Reshaping a nanobody against a c-type cytochrome

The target, a c-type cytochrome from Pseudomonadota: MRFALGAAVLIVVSGRLLASDADGQAALELGKDVFTSLAEPRCSVCHTLADAGAAGKVGPSLDEQQPTEDDVKLSIMEGGGVMPPYAGILTPEQIDAVAKYVSSVAGKTQ

The starting binder, a nanobody of 117 residues: QVQLVESGGGLVQPGGSLRLSCAASRSTISGDIVGWYRQAPGKERESVASHFTPTLTKYADSVKGRFTISRDNAKNTVYLQMNSLKPEDTAVYYCTTLDLETGELSWGQGTQVTVSS

Predicted complex (target, then binder):
Amino acid sequence: MRFALGAAVLIVVSGRLLASDADGQAALELGKDVFTSLAEPRCSVCHTLADAGAAGKVGPSLDEQQPTEDDVKLSIMEGGGVMPPYAGILTPEQIDAVAKYVSSVAGKTQ
Amino acid sequence: QVQLVESGGGLVQPGGSLRLSCAASRSTISGDIVGWYRQAPGKERESVASHFTPTLTKYADSVKGRFTISRDNAKNTVYLQMNSLKPEDTAVYYCTTLDLETGELSWGQGTQVTVSS
């Protein structure tokens, strides 16, 4: 029972850790997808972000700014100039995902 | 490359109205984000109005309720209706378009608006 329970606990813990890593990776993948294709207009058209292969120059370079997650979220929600406000266009999940993605990869080479 | 030409500026008294036009040529702008910026003497250029979709426009707080951006895709033209004009609206007004496929932001040459008694 201890070894069987321990094995079940290890399987459950490993499954939960794998699911947690998979959930985190899925959120980053969604964020990248929002950045490159799901947002209309695509963030990549206007912003530089090397991880996404984006070299847009209309908006500020995100690799140079290295914004926090909260800064990205606020900017996406409110827009500015030719950047539309995405509140009500993207879902809250999509906004959270792209904010997490950008803040985690900005300024990180390759 | 799109070419943009603004017209409709001029001298107007406070409380008056003007309608600016921005004719595009060499390319259609129907799929583009379009906008109006202005630059007053001694100030930085600022966004006045942006048209993102038929149902999503945004205005500077200083012009909200007085200015209306619109476009006529059949004429490849962008408009700015300016009502209840104030002396602080005096500026050179620029039309802009953003090509969403290329990321190219294009500017017109500007049209002067002067609001003075």
């Amino acid at each position: 029972m201890r070894f069987a329970l321990g094995a079940a606990v290890l399987i459950v813990v490993s499954g939960r850790l794998l699911a947690s890593d998979a959930d985190g990776q899925a959120a980053l993948e969604l964020g990248k997808d929002v950045f490159t294709s799901l947002a209309e207009p695509r963030c990549s058209v206007c912003h530089t972000l090397a991880d996404a292969g984006a070299a847009g120059k209309v908006g500020p370079s995100l690799d140079e700014q290295q914004p926090t997650e909260d800064d990205v979220k606020l900017s996406i929600m409110e827009g500015g100039g030719v950047m539309p406000p995405y509140a009500g266009i993207l879902t809250p999940e999509q906004i959270d995902a792209v904010a997490k993605y950008v803040s985690s990869v900005a300024g990180k080479t390759q | 490359q799109v070419q943009l030409v603004e017209s409709g500026g001029g001298l107007v008294q406070p409380g008056g109205s003007l309608r600016l036009s921005c004719a595009a040529s060499r390319s259609t702008i129907s799929g583009d984000i379009v906008g109006w910026y202005r630059q007053a003497p001694g100030k930085e250029r600022e966004s006045v109005a942006s048209h993102f979709t038929p149902t999503l426009t945004k205005y500077a707080d200083s012009v909200k309720g007085r200015f209306t951006i619109s476009r006529d895709n059949a004429k490849n033209t962008v408009y700015l209706q300016m009502n209840s004009l104030k002396p602080e609206d005096t500026a050179v007004y620029y039309c802009t378009t953003l090509d969403l496929e290329t990321g190219e932001l294009s500017w017109g040459q500007g049209t002067q608006v002067t609001v003075s008694s």

The site is mostly loops, including target Glu40 to Arg42, Val58 and a stretch from Gly81 to Ile89, with helical Val45, Cys46 and Glu78 alongside. Numbering is sequential along each chain, not by an antibody scheme. All structures and effects on binding here are computed, not measured.

Initially, binder Ile33 in CDR1 rests on target Val82. In CDR2, Ser50 and Lys58 hydrogen-bond to the backbone of target Gly81 and Glu78 respectively, Phe52 covers target Val82 to Pro85, and Leu56 meets target Pro85. In CDR3, Leu98 touches target Cys46, Val58 and Val82, Leu100 target Pro41, and Leu105 target Val58. Each variant is built on the running best and compared with it, and its swaps carry forward only if it takes over.

Problem: Does the p.Lys58Asn/p.Thr96Gly/p.Leu105Met variant bind more tightly or more loosely than the starting design?

Solution: Neither; predicted binding is about the same. Asn58 keeps lysine's hydrogen bond to the target Glu78 backbone. In CDR3, Gly96 gives up a faint touch on target Val82, while Met105 gains contact with that valine. The starting design stays.

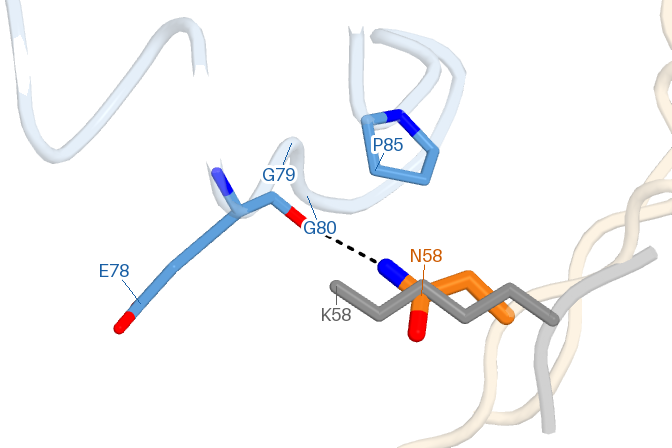
The p.Lys58Asn swap near target Glu78 and Pro85, with the old side chain gray, the new one orange and target residues blue. These views use one predicted model apiece and draw its polar contacts as dashes; the description keeps to bonds found in a majority of the models.

Problem: Is the p.Thr102Leu variant going to bind worse?

Solution: No, it is predicted to bind far better, and becomes the running best. Neither side chain at this CDR3 position makes steady contact with the target. Binder Leu105 now reaches target Val82, but the contacts hardly explain so large a gain.

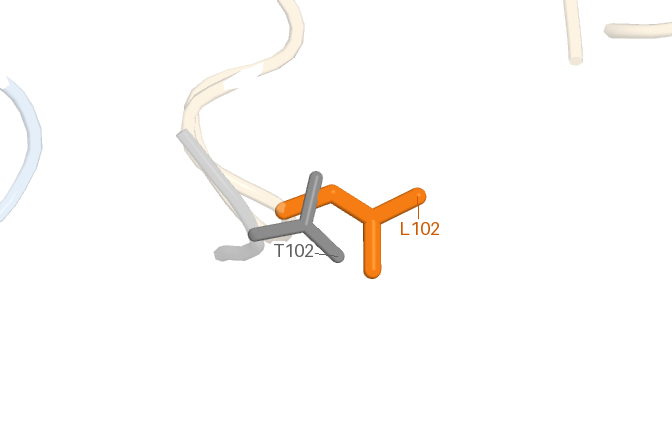
The p.Thr102Leu swap, with no target residue close enough to be drawn.

Problem: If we swap in p.Phe52Val/p.Leu100Phe/p.Gly103Ala, does the binder hold on any differently?

Solution: Yes, its predicted hold is far weaker, and the model cannot place it reliably. Valine may be too small to cover target Val82 to Pro85 as Phe52 does. Added bulk could also matter at 100, against target Pro41, or at CDR3 position 103, which skims target Val45 and Val58.

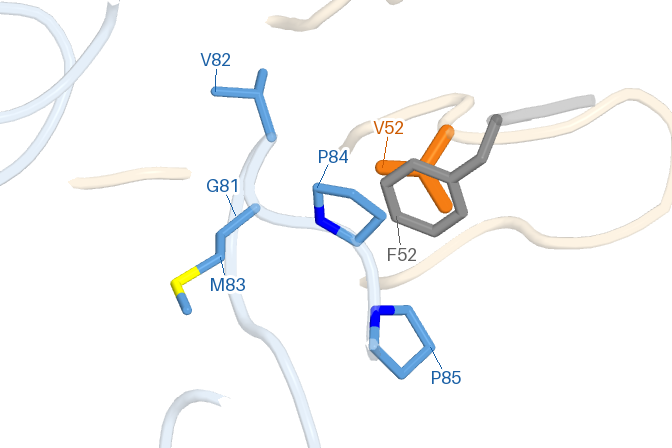
The p.Phe52Val swap beside target Gly81 to Pro85.

Problem: Is binding preserved in the p.Lys58Asn/p.Leu100Ile/p.Leu105Met variant?

Solution: Preserved and improved, by prediction, so all three swaps carry forward. Asn58 trades the bond to target Glu78 for two to the backbone of target Gly81 and Met83, a good use of a short amide. Ile100 stays on target Pro41, and Met105 keeps target Val58 but not Val82. No swap earns sole credit.

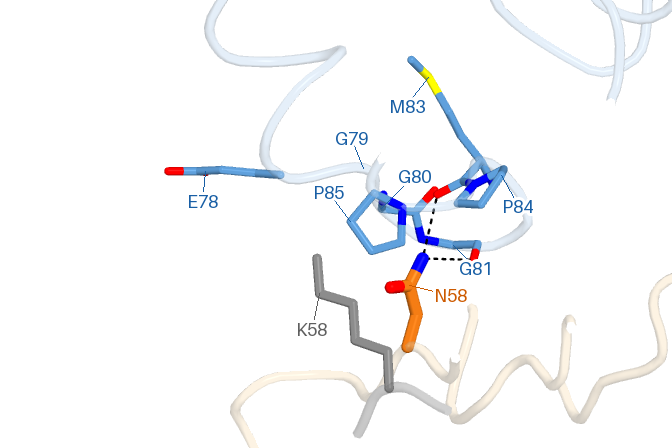
The p.Lys58Asn swap near target Glu78, Gly81 and Met83.

Problem: Does p.Phe52Trp/p.Asn58Gln/p.Leu98Phe bind more tightly or more loosely than the running best?

Solution: Much more loosely in the prediction, with no trustworthy placement. All three side chains grow. The larger rings may crowd target Val82, and glutamine may overshoot the backbone groups that Asn58 reaches.

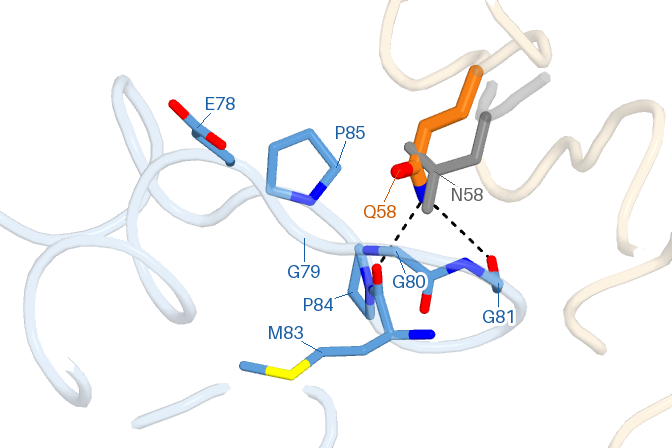
The p.Asn58Gln swap near target Gly81 and Met83.

Problem: Is p.Ser50Thr/p.Leu56Phe/p.Leu98Ile going to bind worse?

Solution: Yes, far worse, as modelled. Thr50 keeps its bond to target Gly81 and adds contact with target Val82, Phe56 stays on target Pro85, and Ile98 on target Val58 and Val82. Binder Ile33 loses target Val82, perhaps through crowding, but such similar contacts leave the drop largely unexplained.

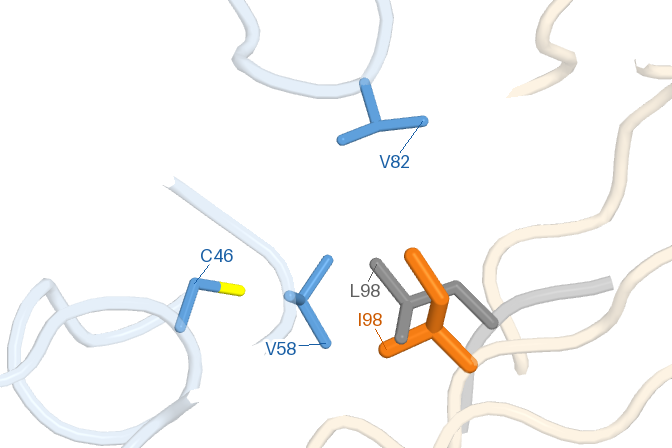
The p.Leu98Ile swap beside target Cys46, Val58 and Val82.

Problem: With p.Phe52Leu alone, does the binder hold on any differently?

Solution: Yes, its computed hold weakens greatly. Leucine keeps target Val82 and Pro84 but loses Met83, although binder Ser50 gains contact with target Val82. This single swap suggests that being hydrophobic is not enough: a flat ring probably fits this loop better.

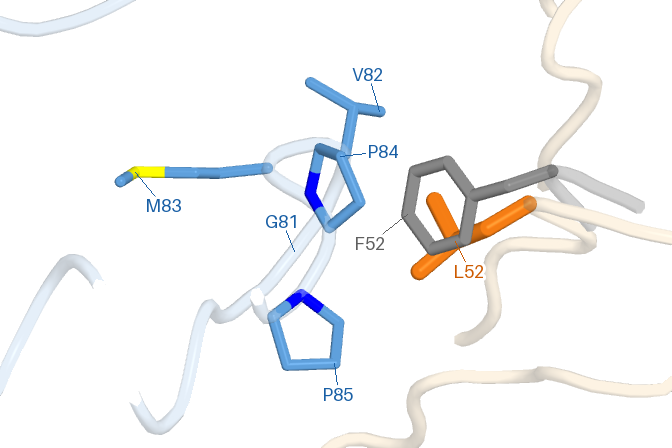
The p.Phe52Leu swap beside target Val82, Met83 and Pro84.

Problem: Is binding preserved in p.Phe52Leu/p.Leu98Thr?

Solution: No, predicted binding is greatly reduced, and the binder shifts. Leu52 now lies against target Pro41 and Pro84, and the more polar Thr98 keeps target Val58 but loses Val82. Binder Ile33 also leaves target Val82, Ser50 loses its bond to target Gly81, and Leu56 slides from target Pro85 to Pro84. New contacts from binder Ser47 and Asn58 apparently cannot compensate.

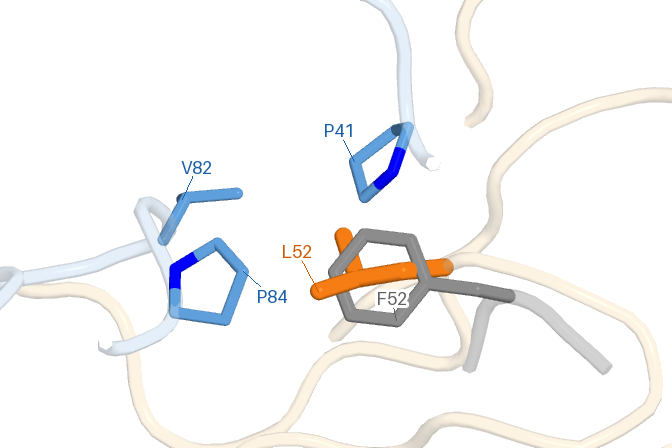
The p.Phe52Leu swap near target Pro41, Val82 and Pro84, with the old binder laid onto the new pose.

Problem: Does p.Asn58Thr/p.Leu98Pro bind more tightly or more loosely?

Solution: More loosely, the model predicts. Thr58 gives up both backbone hydrogen bonds and leans on target Pro85. Pro98 keeps target Val58 and Val82, but its rigid ring may reshape CDR3: binder Gly103 gains backbone bonds to target Lys57 and Val58, while Ile100 leaves target Pro41.

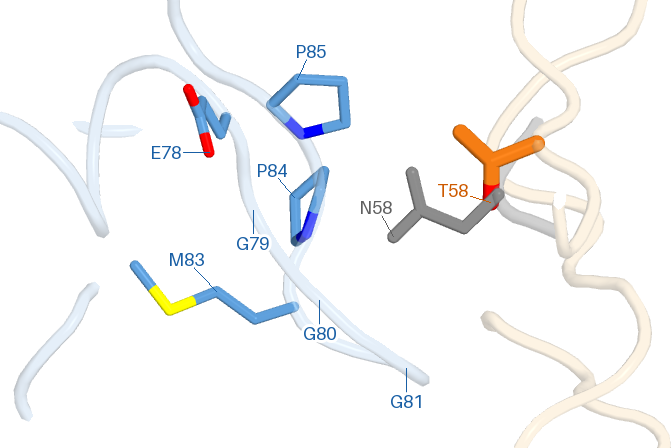
The p.Asn58Thr swap near target Gly81, Met83 and Pro85.

Problem: Is p.Asn58Thr/p.Leu98Val going to bind worse?

Solution: No, better by prediction, and it becomes the running best. Thr58 again exchanges its bonds for target Pro85. Val98 holds both target valines, and binder framework residue Tyr37 gains a hydrogen bond to the target Val82 backbone. Only position 98 differs from the previous variant, so valine beats proline here, perhaps by staying compact without constraining the backbone.

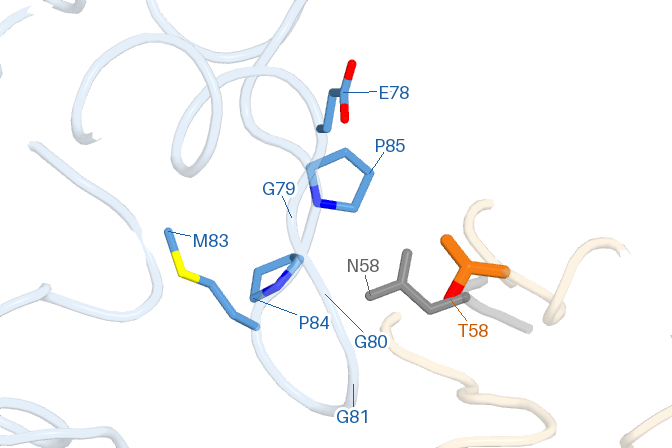
The p.Asn58Thr swap with target Glu78 to Gly81 and Met83 to Pro85.

Problem: If we swap in p.Ile33Phe, does the binder hold on any differently?

Solution: Yes, it is predicted to lose much of its hold, and its position becomes uncertain. Ile33 sits against target Val82, which several binder side chains surround, so there is probably no room for a ring.

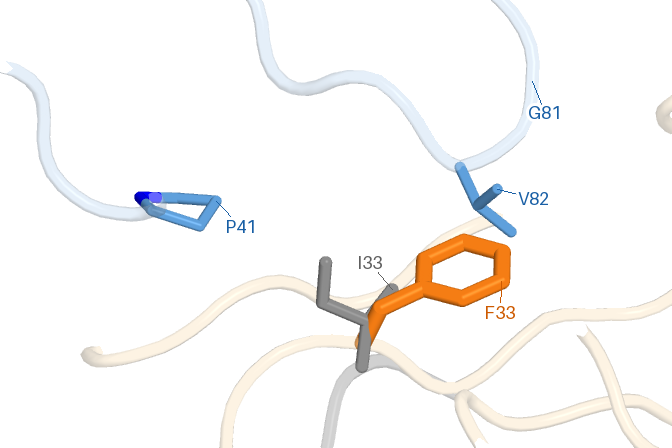
The p.Ile33Phe swap near target Pro41, Gly81 and Val82, with the variant laid onto the earlier design's pose.

Problem: Is binding preserved in p.Ser50Gln/p.Phe52Asp?

Solution: No, computed binding falls sharply, and no reliable arrangement emerges. Glutamine may be too long for serine's bond to target Gly81, and aspartate puts a charge where a ring covers the largely nonpolar target Val82 to Pro84.

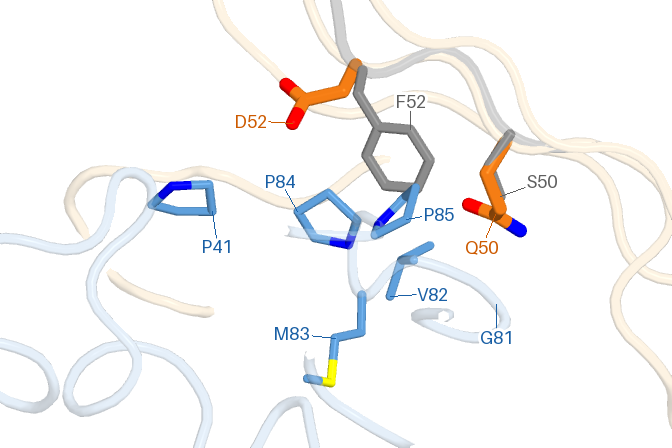
The p.Phe52Asp and p.Ser50Gln swaps near target Pro41 and Gly81 to Pro85, with the variant laid onto the earlier design's pose.

Problem: Does p.Asp32Ser/p.Thr53Ser/p.Leu56Arg bind more tightly or more loosely?

Solution: Neither; it is expected to bind about as well, and is not kept. Binder positions 32 in CDR1 and 53 in CDR2 have no lasting target contact before or after. Where leucine meets only target Pro85, Arg56 bonds to the backbone of target Glu40 and Pro85 and lies along Pro84 and Ile89. More contacts do not guarantee a gain.

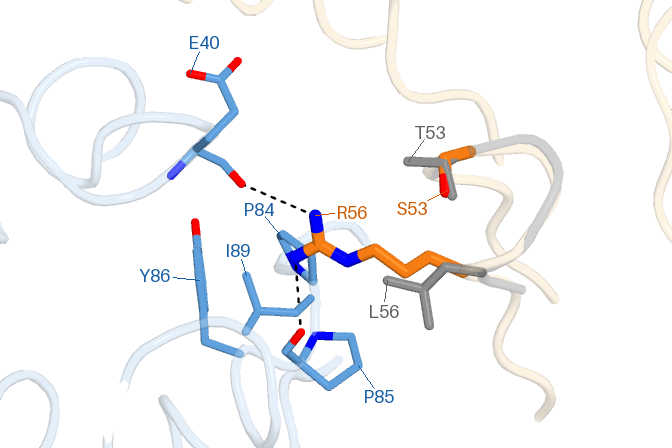
The p.Leu56Arg and p.Thr53Ser swaps, with target Glu40, Pro84 to Tyr86 and Ile89.

Problem: Is p.Leu56Trp/p.Gly103Ile/p.Glu104Met going to bind worse?

Solution: Yes, far worse in the model, which finds no dependable fit. Tryptophan adds rigid bulk at target Pro85. In CDR3, Gly103 and Glu104 only graze target Val58, and isoleucine may obstruct that approach. The three effects cannot be separated.

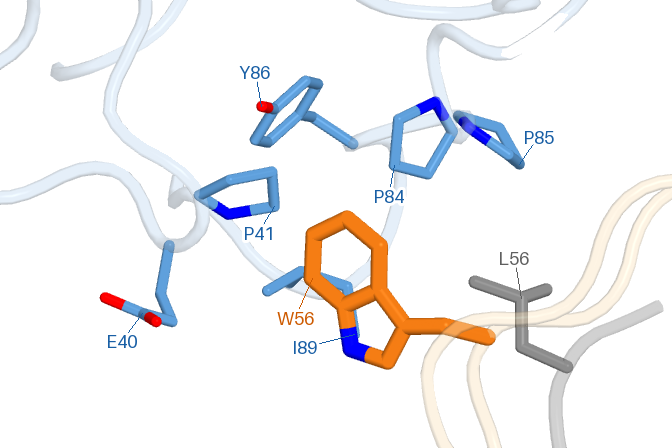
The p.Leu56Trp swap near target Glu40, Pro85 and Ile89.

Problem: With p.Phe52Asn/p.Ile100Val, does the binder hold on any differently?

Solution: Yes, the predicted hold is far weaker. Val100 retains target Pro41, but small, polar Asn52 merely brushes target Pro41 and Pro84, abandoning Val82 and Met83. Losing the ring is the likelier cause.

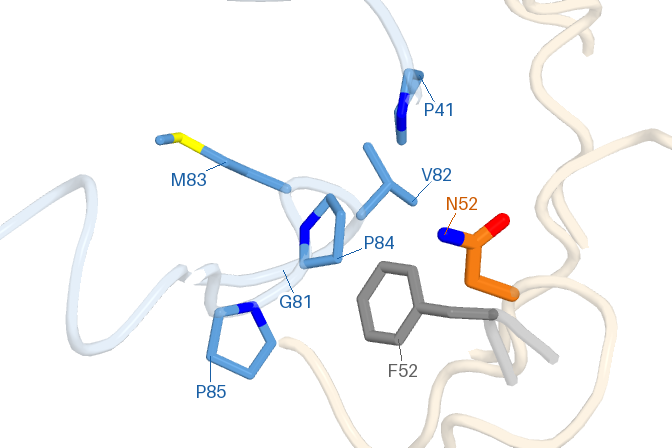
The p.Phe52Asn swap near target Pro41 and Gly81 to Pro85.

Problem: Is binding preserved in p.Asp32Ser/p.Thr55His/p.Leu56Arg?

Solution: Preserved and improved, as computed, making this the running best. Ser32 and CDR2's His55 make no steady target contact. Arg56 again bonds to the backbone of target Glu40 and Pro85, and its long chain lines Pro84 to Tyr86 and Ile89. Binder Phe52 trades target Val82 and Met83 for Glu40 and Pro41, and Ile33 gains target Pro84. The earlier Arg56 variant only tied, so having His55, keeping Thr53, or both seems to matter.

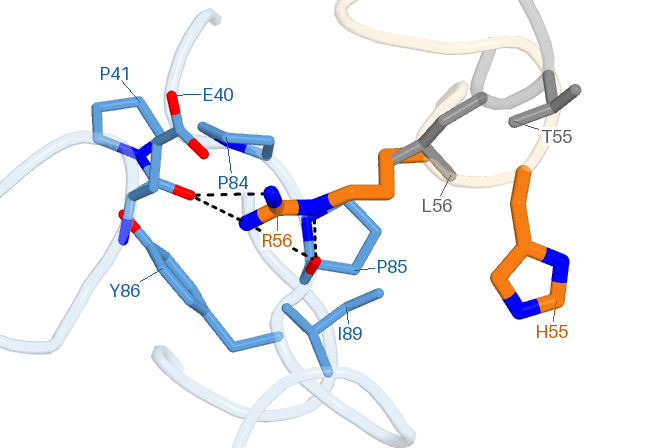
The p.Leu56Arg and p.Thr55His swaps, with target Glu40, Pro41, Pro84 to Tyr86 and Ile89.

Problem: Does p.Arg56Leu/p.Gly103Trp bind more tightly or more loosely?

Solution: Far more loosely, by prediction. Leu56 cannot make arginine's hydrogen bonds and touches only target Pro85. Binder Phe52 returns from target Glu40 to Val82 and Met83, Ile33 loses target Pro84, and Tyr37 no longer presses on target Val82. Trp103 reaches target Pro41, Val45 and Cys46 without rescuing the variant.

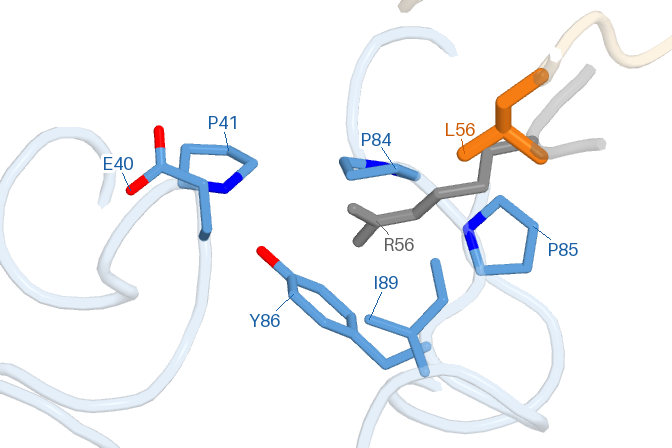
The p.Arg56Leu swap near target Glu40, Pro85 and Ile89.

Problem: Is p.Arg56Leu/p.Met105Leu going to bind worse?

Solution: Yes, predicted binding is worse. Removing arginine brings the same contact changes at binder positions 33, 37, 52 and 56, and Leu105 reaches target Val58 but not Val82, where methionine touches both. The two reversions support keeping Arg56, though neither isolates it. The milder loss here hints that Trp103 adds a cost of its own.

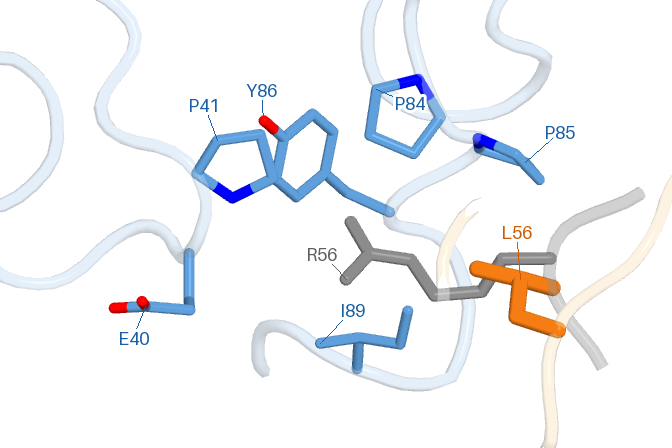
The p.Arg56Leu swap with target Glu40, Pro41, Pro84 to Tyr86 and Ile89.

The best design overall carries p.Asp32Ser/p.Thr55His/p.Leu56Arg/p.Lys58Thr/p.Leu98Val/p.Leu100Ile/p.Thr102Leu/p.Leu105Met. It is predicted to bind far better than the start, with a confidently modelled interface.

Its sequence: QVQLVESGGGLVQPGGSLRLSCAASRSTISGSIVGWYRQAPGKERESVASHFTPHRTTYADSVKGRFTISRDNAKNTVYLQMNSLKPEDTAVYYCTTVDIELGEMSWGQGTQVTVSS

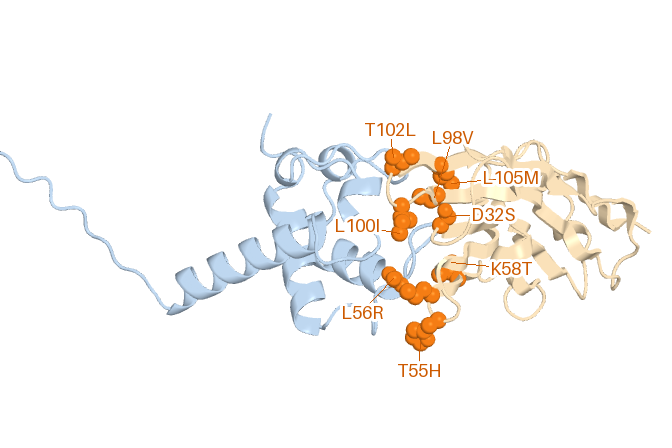
The whole final complex, with the target pale blue, the binder pale orange and side chains that differ from the start as orange spheres.

The predictions favor modest hydrophobic side chains around target Val58 and Val82: binder Val98 and Met105 on both, and Ile33 on the latter. They favor the Phe52 ring against target Pro41 and Pro84, with Ile100 also on target Pro41 and Thr58 on target Pro85. The hydrogen bonds go to target backbone, from binder Ser50 to target Gly81, Tyr37 to target Val82, and the long, flexible Arg56 to target Glu40 and Pro85. Binder Leu102 is worth keeping despite its lack of steady contact.

The predictions argue against a ring at binder position 33 and against replacing Phe52, since every variant that does so fares far worse. Enlarging binder Ser50 or Gly103, or putting a bulky ring at 56 or 98, also looks unpromising, though that evidence comes only from combined swaps.